Target, the phosphocarrier protein HPr from an unclassified Collinsella: MQTFVYEITDPAGLHARPATSIAAEASRWPCEIIVALDRTRDRVSACDLMGLMGLDARQGDRLQVSADGSRASEALASLLPVFDF

Starting binder, a nanobody (VHH): QVQLQESGGGLVQAGGSLRLSCAASGTTVSINALGWYRQAPGKERELVAGIFDGGRLYYADSVKGRFTISRDNAKNTVYLQMNSLKPEDTAVYYCAVLEPIDEDTGILYAYWGQGTQVTVSS

Computed backbone of the complex, before any changes:
Amino acid sequence: MQTFVYEITDPAGLHARPATSIAAEASRWPCEIIVALDRTRDRVSACDLMGLMGLDARQGDRLQVSADGSRASEALASLLPVFDF
Amino acid sequence: QVQLQESGGGLVQAGGSLRLSCAASGTTVSINALGWYRQAPGKERELVAGIFDGGRLYYADSVKGRFTISRDNAKNTVYLQMNSLKPEDTAVYYCAVLEPIDEDTGILYAYWGQGTQVTVSS
């Protein structure tokens, strides 16, 4: 299992546009991909658009993005530029 | 701590070739996962090619057979050989690495270069 950390800079937080992009990209990969919010300890599948929106992640929050299973490293690398909000 | 410097970009005619270099410096000499990304005007940055665990290589479908990623560990440098270039390959190309924040946890932080412009004229 590999994990990268991302800090949200967008005043709107993890809003619909980035959540949609995350879910679309994560769904391309066969591995399990989890987004966790440090502030609340909540964890959701990166493929779950409703779950991502439900995190209520805000500017300044830290997200941990983890992948485990087949092609996990490639999946995280592909997701890296999607975390730009 | 990690600093990345891309070079090798420029203007080239369609069908031509360029070789990009990404030199890494700082307190770490080990590159665990690394990739080349590109961002065309008005588009999102995308992964183009990467080197991952065990030397596994990844290429986006749009560049397979034309681009080759490689590294020289002695020089702490990663290369992207771009052949048969097309106008749609025009973009700013970035290298990125994922490095451990803490060796015990294995949690990674992403480091980006400043980018190098590649322009392919028809």

The site combined a helical face of HPr, from Ser73 to Pro81, with its N-terminal strand. Residues are numbered sequentially along each chain, not by an antibody scheme. In the starting model, the helix was covered by the binder's framework residues Tyr37, Arg45, Leu47 and Trp112, by Phe52 and Tyr58 of CDR2, and by Leu98 and Ala110 of CDR3. Binder Arg56 formed a salt bridge with target Glu74, and binder Leu108 made backbone hydrogen bonds with target Thr3 and Val5.

All structures and effects on binding were computed, and none was tested experimentally. Each trial was built on and compared with the best design so far, termed the parent.

The first trial, A110L, appeared to hurt predicted binding severely. Binder Ala110 had rested against Leu80 of the target helix, and with leucine in its place the complex could not be modelled reliably. The methyl group of alanine probably filled a space too shallow for a larger, branched side chain.

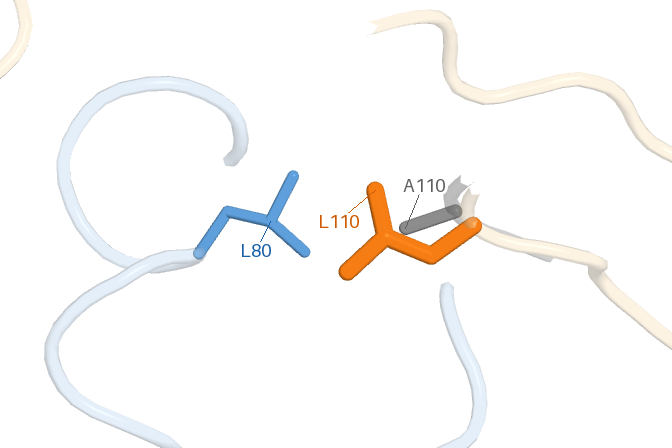
A110L is laid onto the parent's pose beside target Leu80, with the old side chain in gray, the new one in orange and the target in blue. Dashes in these pictures mark polar contacts in a single prediction; the text follows the consensus of the predictions, so the two can differ.

After D53M, predicted binding of the target deteriorated sharply. Asp53 in CDR2 had formed a hydrogen bond with target Gln2, whereas the methionine variant had no dependable placement on HPr. A long, largely nonpolar side chain may have been poorly matched to this polar spot.

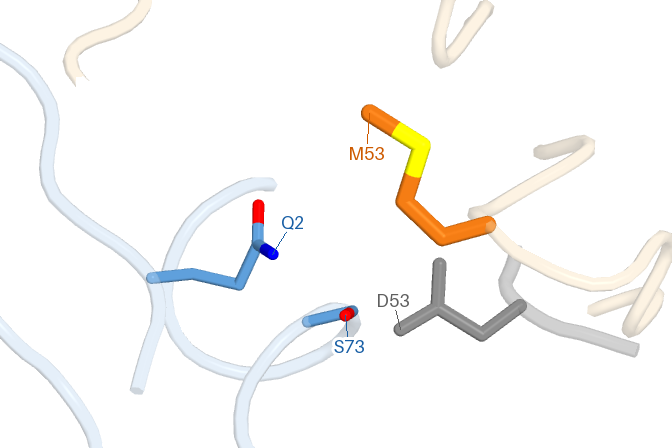
D53M is shown with target Gln2 and Ser73.

With L98V, predicted affinity for the target was reduced. Binder Leu98 had lain against target Leu80, and the variant's binding mode was uncertain. Valine is also hydrophobic but is one carbon shorter, so it may have failed to reach the helix.

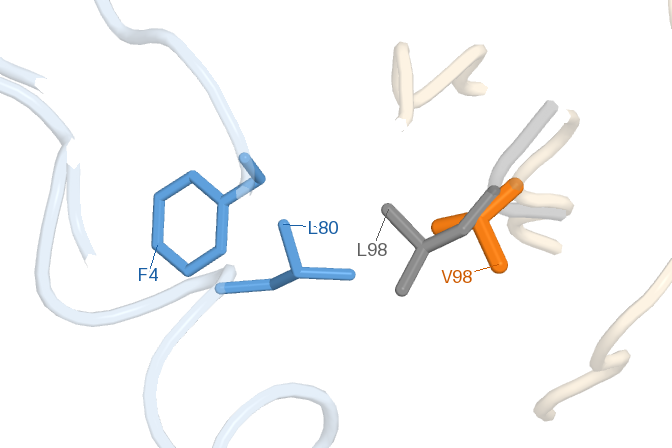
L98V is shown beside target Phe4 and Leu80.

The edit D53L seemed to do great harm to modelled binding. Leucine could not supply the side-chain hydrogen bond to target Gln2, and no trustworthy complex emerged. Together with the methionine result, this suggested that hydrophobic bulk was unwelcome at binder position 53, whether flexible or branched.

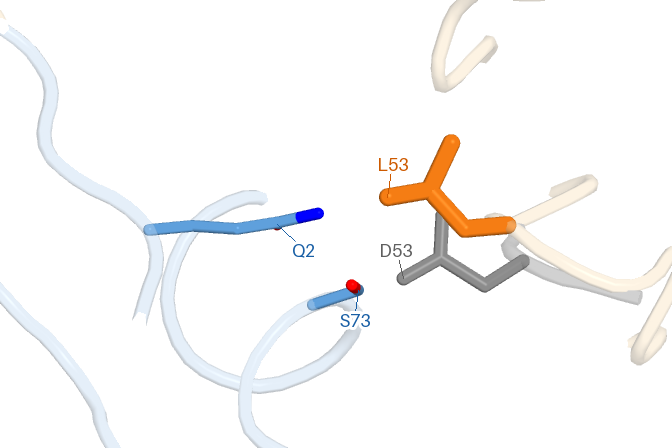
D53L is laid onto the parent's pose near target Gln2 and Ser73.

Following P100A, predicted binding improved, and the variant became the parent. Neither proline nor alanine at this CDR3 position made a steady contact with HPr, but contacts changed elsewhere. Binder Gly106 gained a backbone hydrogen bond with target Thr3, while binder Leu98 and Leu108 met target Ala77 and Gln2, respectively. The hydrogen bonds from binder Asp53 to target Gln2 and from binder Leu108 to target Val5 were lost, so neither seemed indispensable. Removing the constraint of the proline ring may have let the loop settle more favorably along the strand.

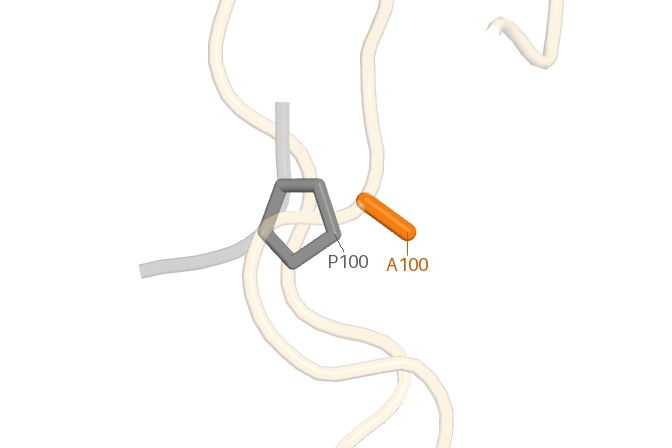
P100A is shown with no target residue close enough to be drawn.

After F52N, computed affinity fell steeply. The ring of binder Phe52 had spanned Ser73, Glu74 and Ala77 on the target helix, and the asparagine variant could not be placed with confidence. A small polar amide presumably could not replace that broad nonpolar surface.

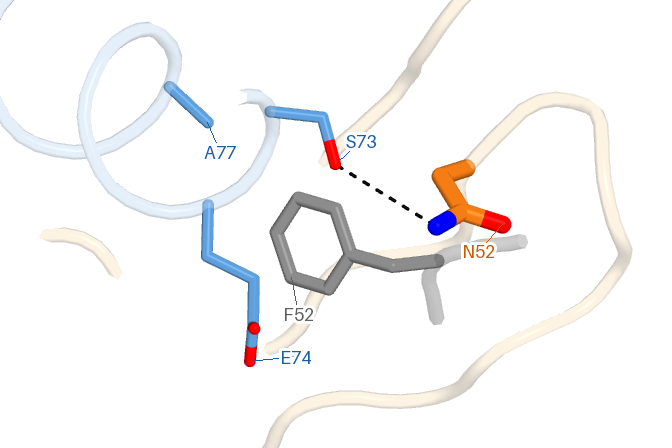
F52N is shown with target Ser73, Glu74 and Ala77.

L108A appeared to hurt predicted binding. Alanine lost the leucine's packing against target Gln2, although its backbone bonded to both Thr3 and Val5 of HPr. Binder Tyr58, Ile107 and Tyr109 gained contacts, while binder Leu98 lost target Ala77. The added backbone pairing apparently did not compensate for the smaller side chain.

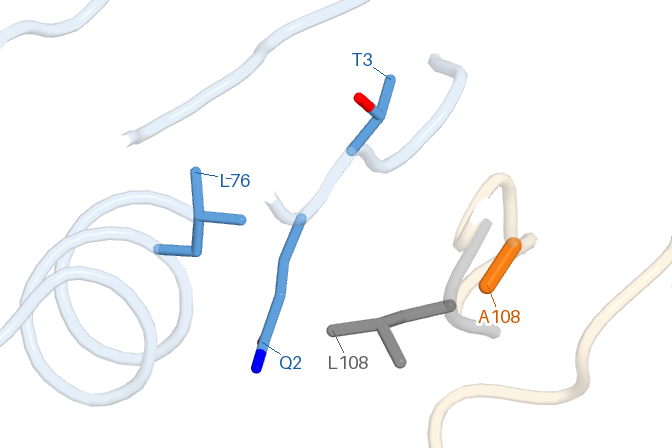
L108A is shown among target Gln2, Thr3 and Leu76.

With I107E, modelled binding of HPr deteriorated. Binder Ile107 had only grazed target Thr3 and Val5 in this parent, yet glutamate left the arrangement of the complex in doubt. Those light contacts did not explain the loss well, though isoleucine's preference for an extended backbone may have mattered.

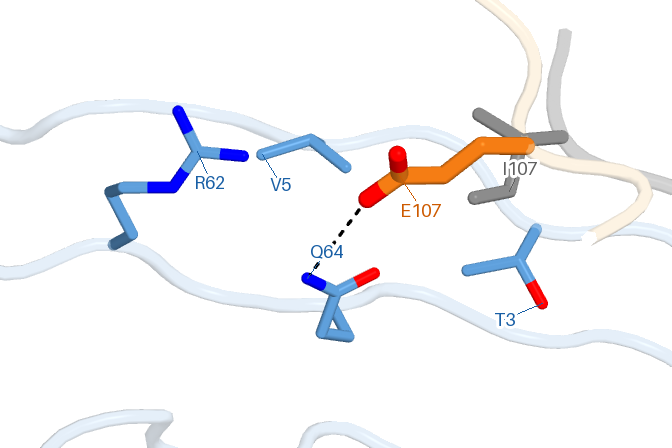
I107E is shown with target Thr3, Val5, Arg62 and Gln64.

After L108F, the expected affinity was lower. Like alanine, phenylalanine made backbone bonds to target Thr3 and Val5 but no longer touched Gln2. Binder Tyr58, Tyr109 and Trp112 gained contacts, and binder Leu98 again parted from target Ala77. A bulky ring may have shifted the seating of CDR3 between strand and helix.

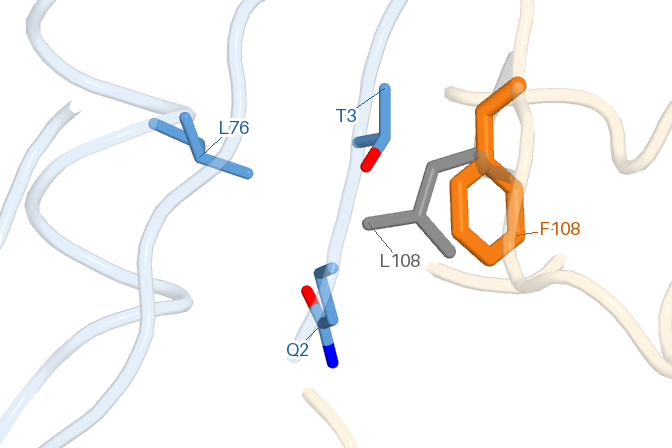
L108F is shown beside target Gln2, Thr3 and Leu76.

Y58R seemed to damage predicted binding badly. In the parent, binder Tyr58 formed a hydrogen bond with target Arg28 and leaned on target Trp29; with arginine, no reliable pose was found. The edit removed an aromatic ring and brought a positive charge near the target's arginine, and either could have contributed.

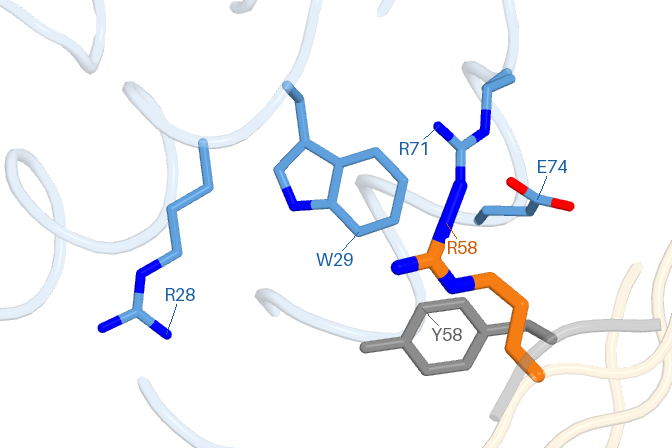
Y58R is shown with target Arg28, Trp29, Arg71 and Glu74.

Following Y58F, computed binding declined. The ring still met target Trp29 and also touched Glu74, but the hydrogen bond to target Arg28 was gone. Elsewhere, binder Asp53 and Trp112 regained target Gln2 and Pro81, respectively, and binder Leu98 lost target Ala77. Since the decline was milder than with arginine, both the ring and the hydroxyl of tyrosine probably contributed.

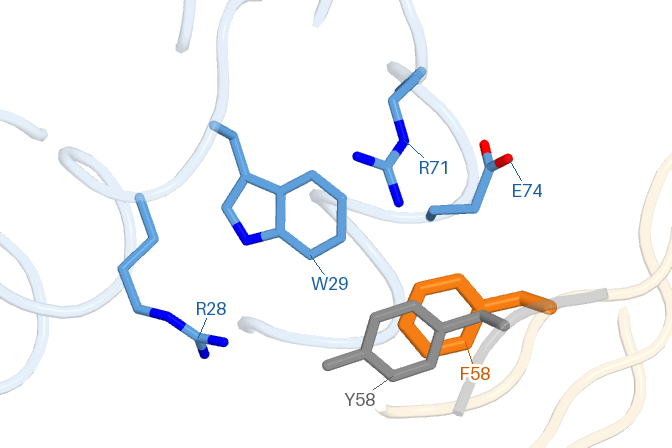
Y58F is shown among target Arg28, Trp29, Arg71 and Glu74.

With I107H, predicted affinity was reduced. Histidine pressed more closely on target Thr3 and Val5 than isoleucine had and added a hydrogen bond to target Gln64, while binder Asp53 recovered its bond to target Gln2. However, binder Gly106 lost its backbone bond to target Thr3, and binder Leu98 lost target Ala77. The local gains may have come at the expense of the loop's overall fit.

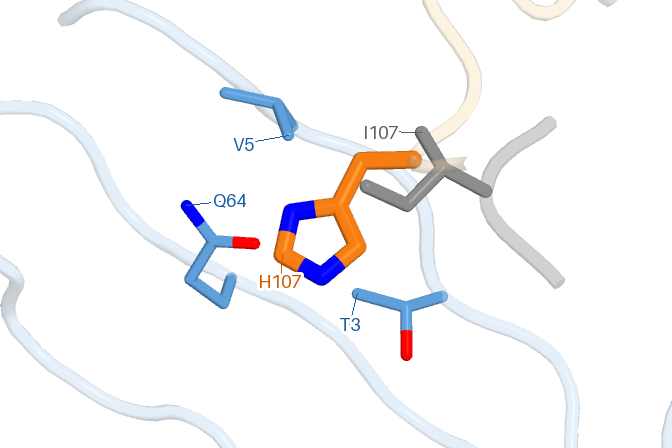
I107H is shown with target Thr3, Val5 and Gln64.

L108D appeared to weaken modelled binding greatly. Binder Leu108 had lain against target Gln2 while pairing with the backbone of target Thr3, and the aspartate variant gave no credible complex. Aspartate is costly to shield from water and is a poor strand former, which could explain why it fared worse than alanine or phenylalanine.

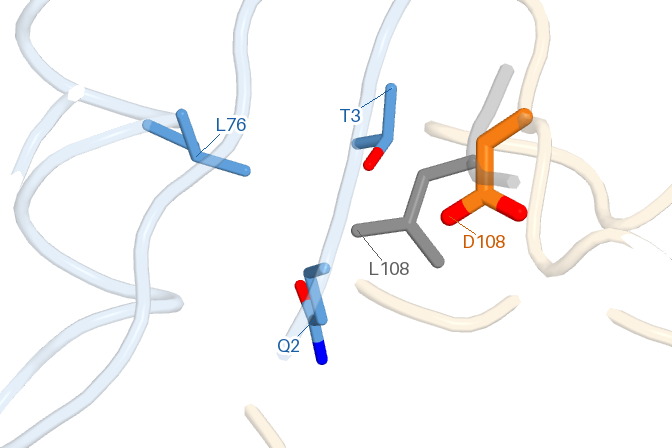
L108D is shown near target Gln2, Thr3 and Leu76.

After G106F, predicted binding of the target worsened. The glycine's backbone hydrogen bond to target Thr3 disappeared, and phenylalanine merely brushed Met1, Gln2 and Thr3 of HPr. Binder Trp112 gained target Pro81, while binder Leu98 lost target Ala77. Glycine may have permitted a backbone geometry that a residue with a large side chain could not easily adopt.

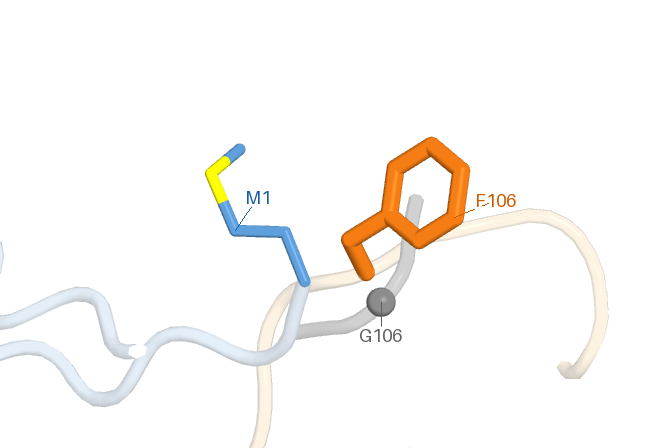
G106F is shown beside target Met1.

With L108V, computed affinity improved, and the edit joined P100A in a new parent. Valine kept the backbone bond to target Thr3 but gave up the packing against Gln2, so losing that contact was unlikely to explain the earlier results here. Binder Tyr58 gained target Glu74, and binder Leu98 kept the contact with target Ala77 that the alanine and phenylalanine variants had lost. A medium-sized, β-branched side chain plausibly favored strand pairing without disturbing the fit on the helix.

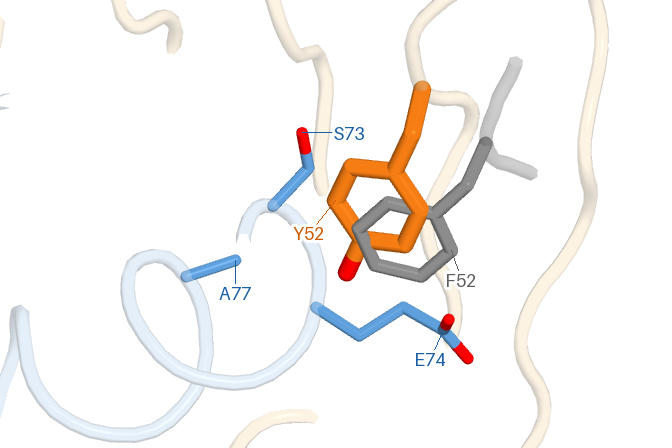
F52Y is shown with target Ser73, Glu74 and Ala77.

The edit F52Y, which was tried just before L108V on the parent carrying P100A alone, reduced predicted affinity drastically. Binder Phe52 had covered target Ser73, Glu74 and Ala77, and adding a single hydroxyl left no convincing binding mode. The tip of the ring may have had neither room nor a hydrogen-bonding partner for a polar group.

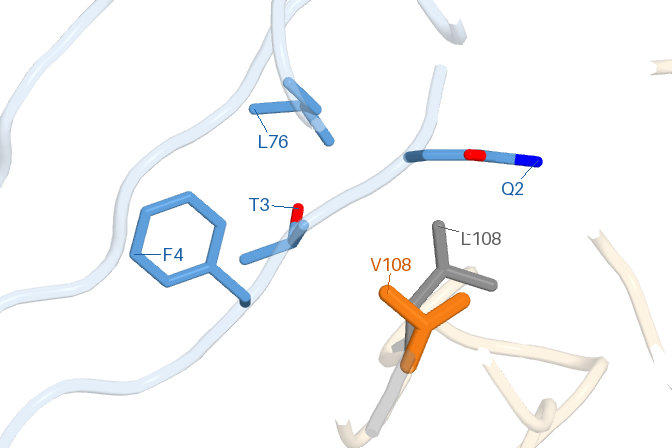
L108V is shown among target Gln2, Thr3, Phe4 and Leu76.

I31S, made on the P100A+L108V parent, seemed to help predicted binding and was carried forward. Neither residue at this CDR1 position touched HPr consistently, and no contact changed elsewhere, so the interface did not explain the gain.

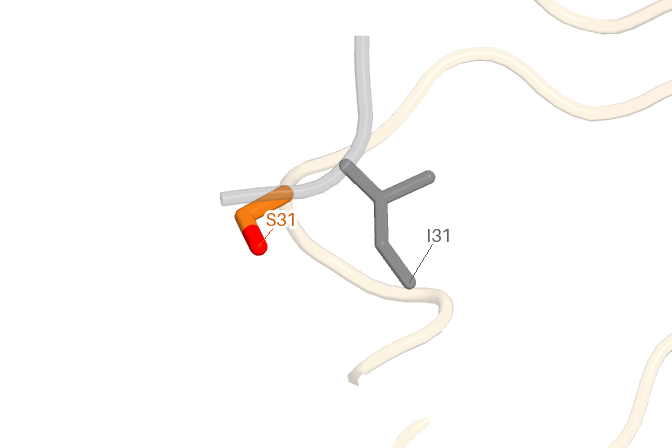
I31S is shown with no target residue near enough to be drawn.

Following F52H, modelled binding deteriorated. Histidine stayed against target Ser73 and Glu74 and formed a hydrogen bond with the serine, but no longer reached target Ala77. As with asparagine and tyrosine, added polarity seemed a poor exchange for the fit of a plain phenyl ring.

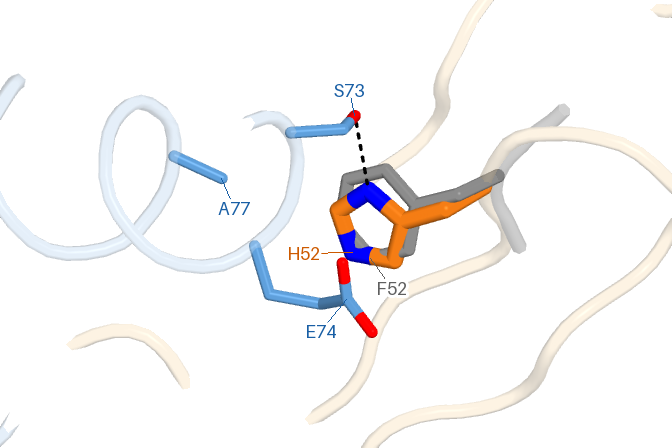
F52H is shown beside target Ser73, Glu74 and Ala77.

The best design overall was P100A+L108V+I31S, which was predicted to bind far better than the starting nanobody and had a confidently modelled interface.

Final design: QVQLQESGGGLVQAGGSLRLSCAASGTTVSSNALGWYRQAPGKERELVAGIFDGGRLYYADSVKGRFTISRDNAKNTVYLQMNSLKPEDTAVYYCAVLEAIDEDTGIVYAYWGQGTQVTVSS

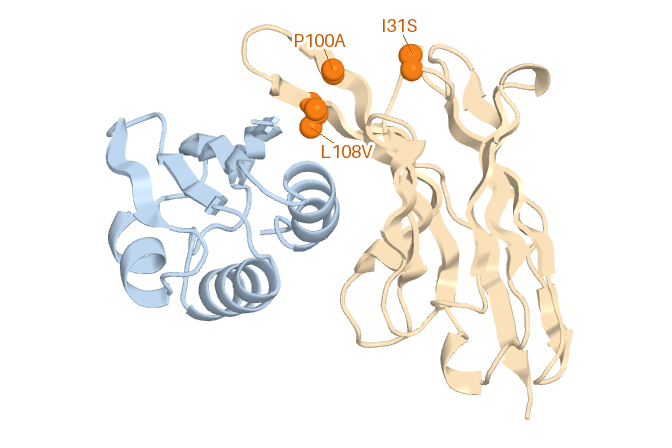
The final complex is shown with the target in pale blue, the binder in pale orange and the side chains of P100A+L108V+I31S as orange spheres.

Overall, the predictions favored a binder that covered the HPr helix with closely fitted side chains and paired its CDR3 backbone with the N-terminal strand. On the helix, they favored binder Phe52 over target Ser73, Glu74 and Ala77, with the reach of binder Leu98 and the small size of binder Ala110 against target Leu80. Binder position 58, beside target Trp29, did best as tyrosine. Binder Tyr37, Arg45, Leu47 and Arg56 also held the helix in the final model, and binder Glu44 formed a hydrogen bond with target Ser21, but none of these was varied.

Along the strand, the predictions favored binder Gly106, Ile107 and Val108 around target Thr3, and away from the contacts they preferred binder Ala100 and Ser31. They disfavored hydrophobic replacements for binder Asp53, polar groups at position 52, arginine at 58, acidic residues at 107 or 108, and added bulk at 106, 108 or 110. New contacts were not sufficient in themselves, since several variants gained them and were still predicted to bind less well.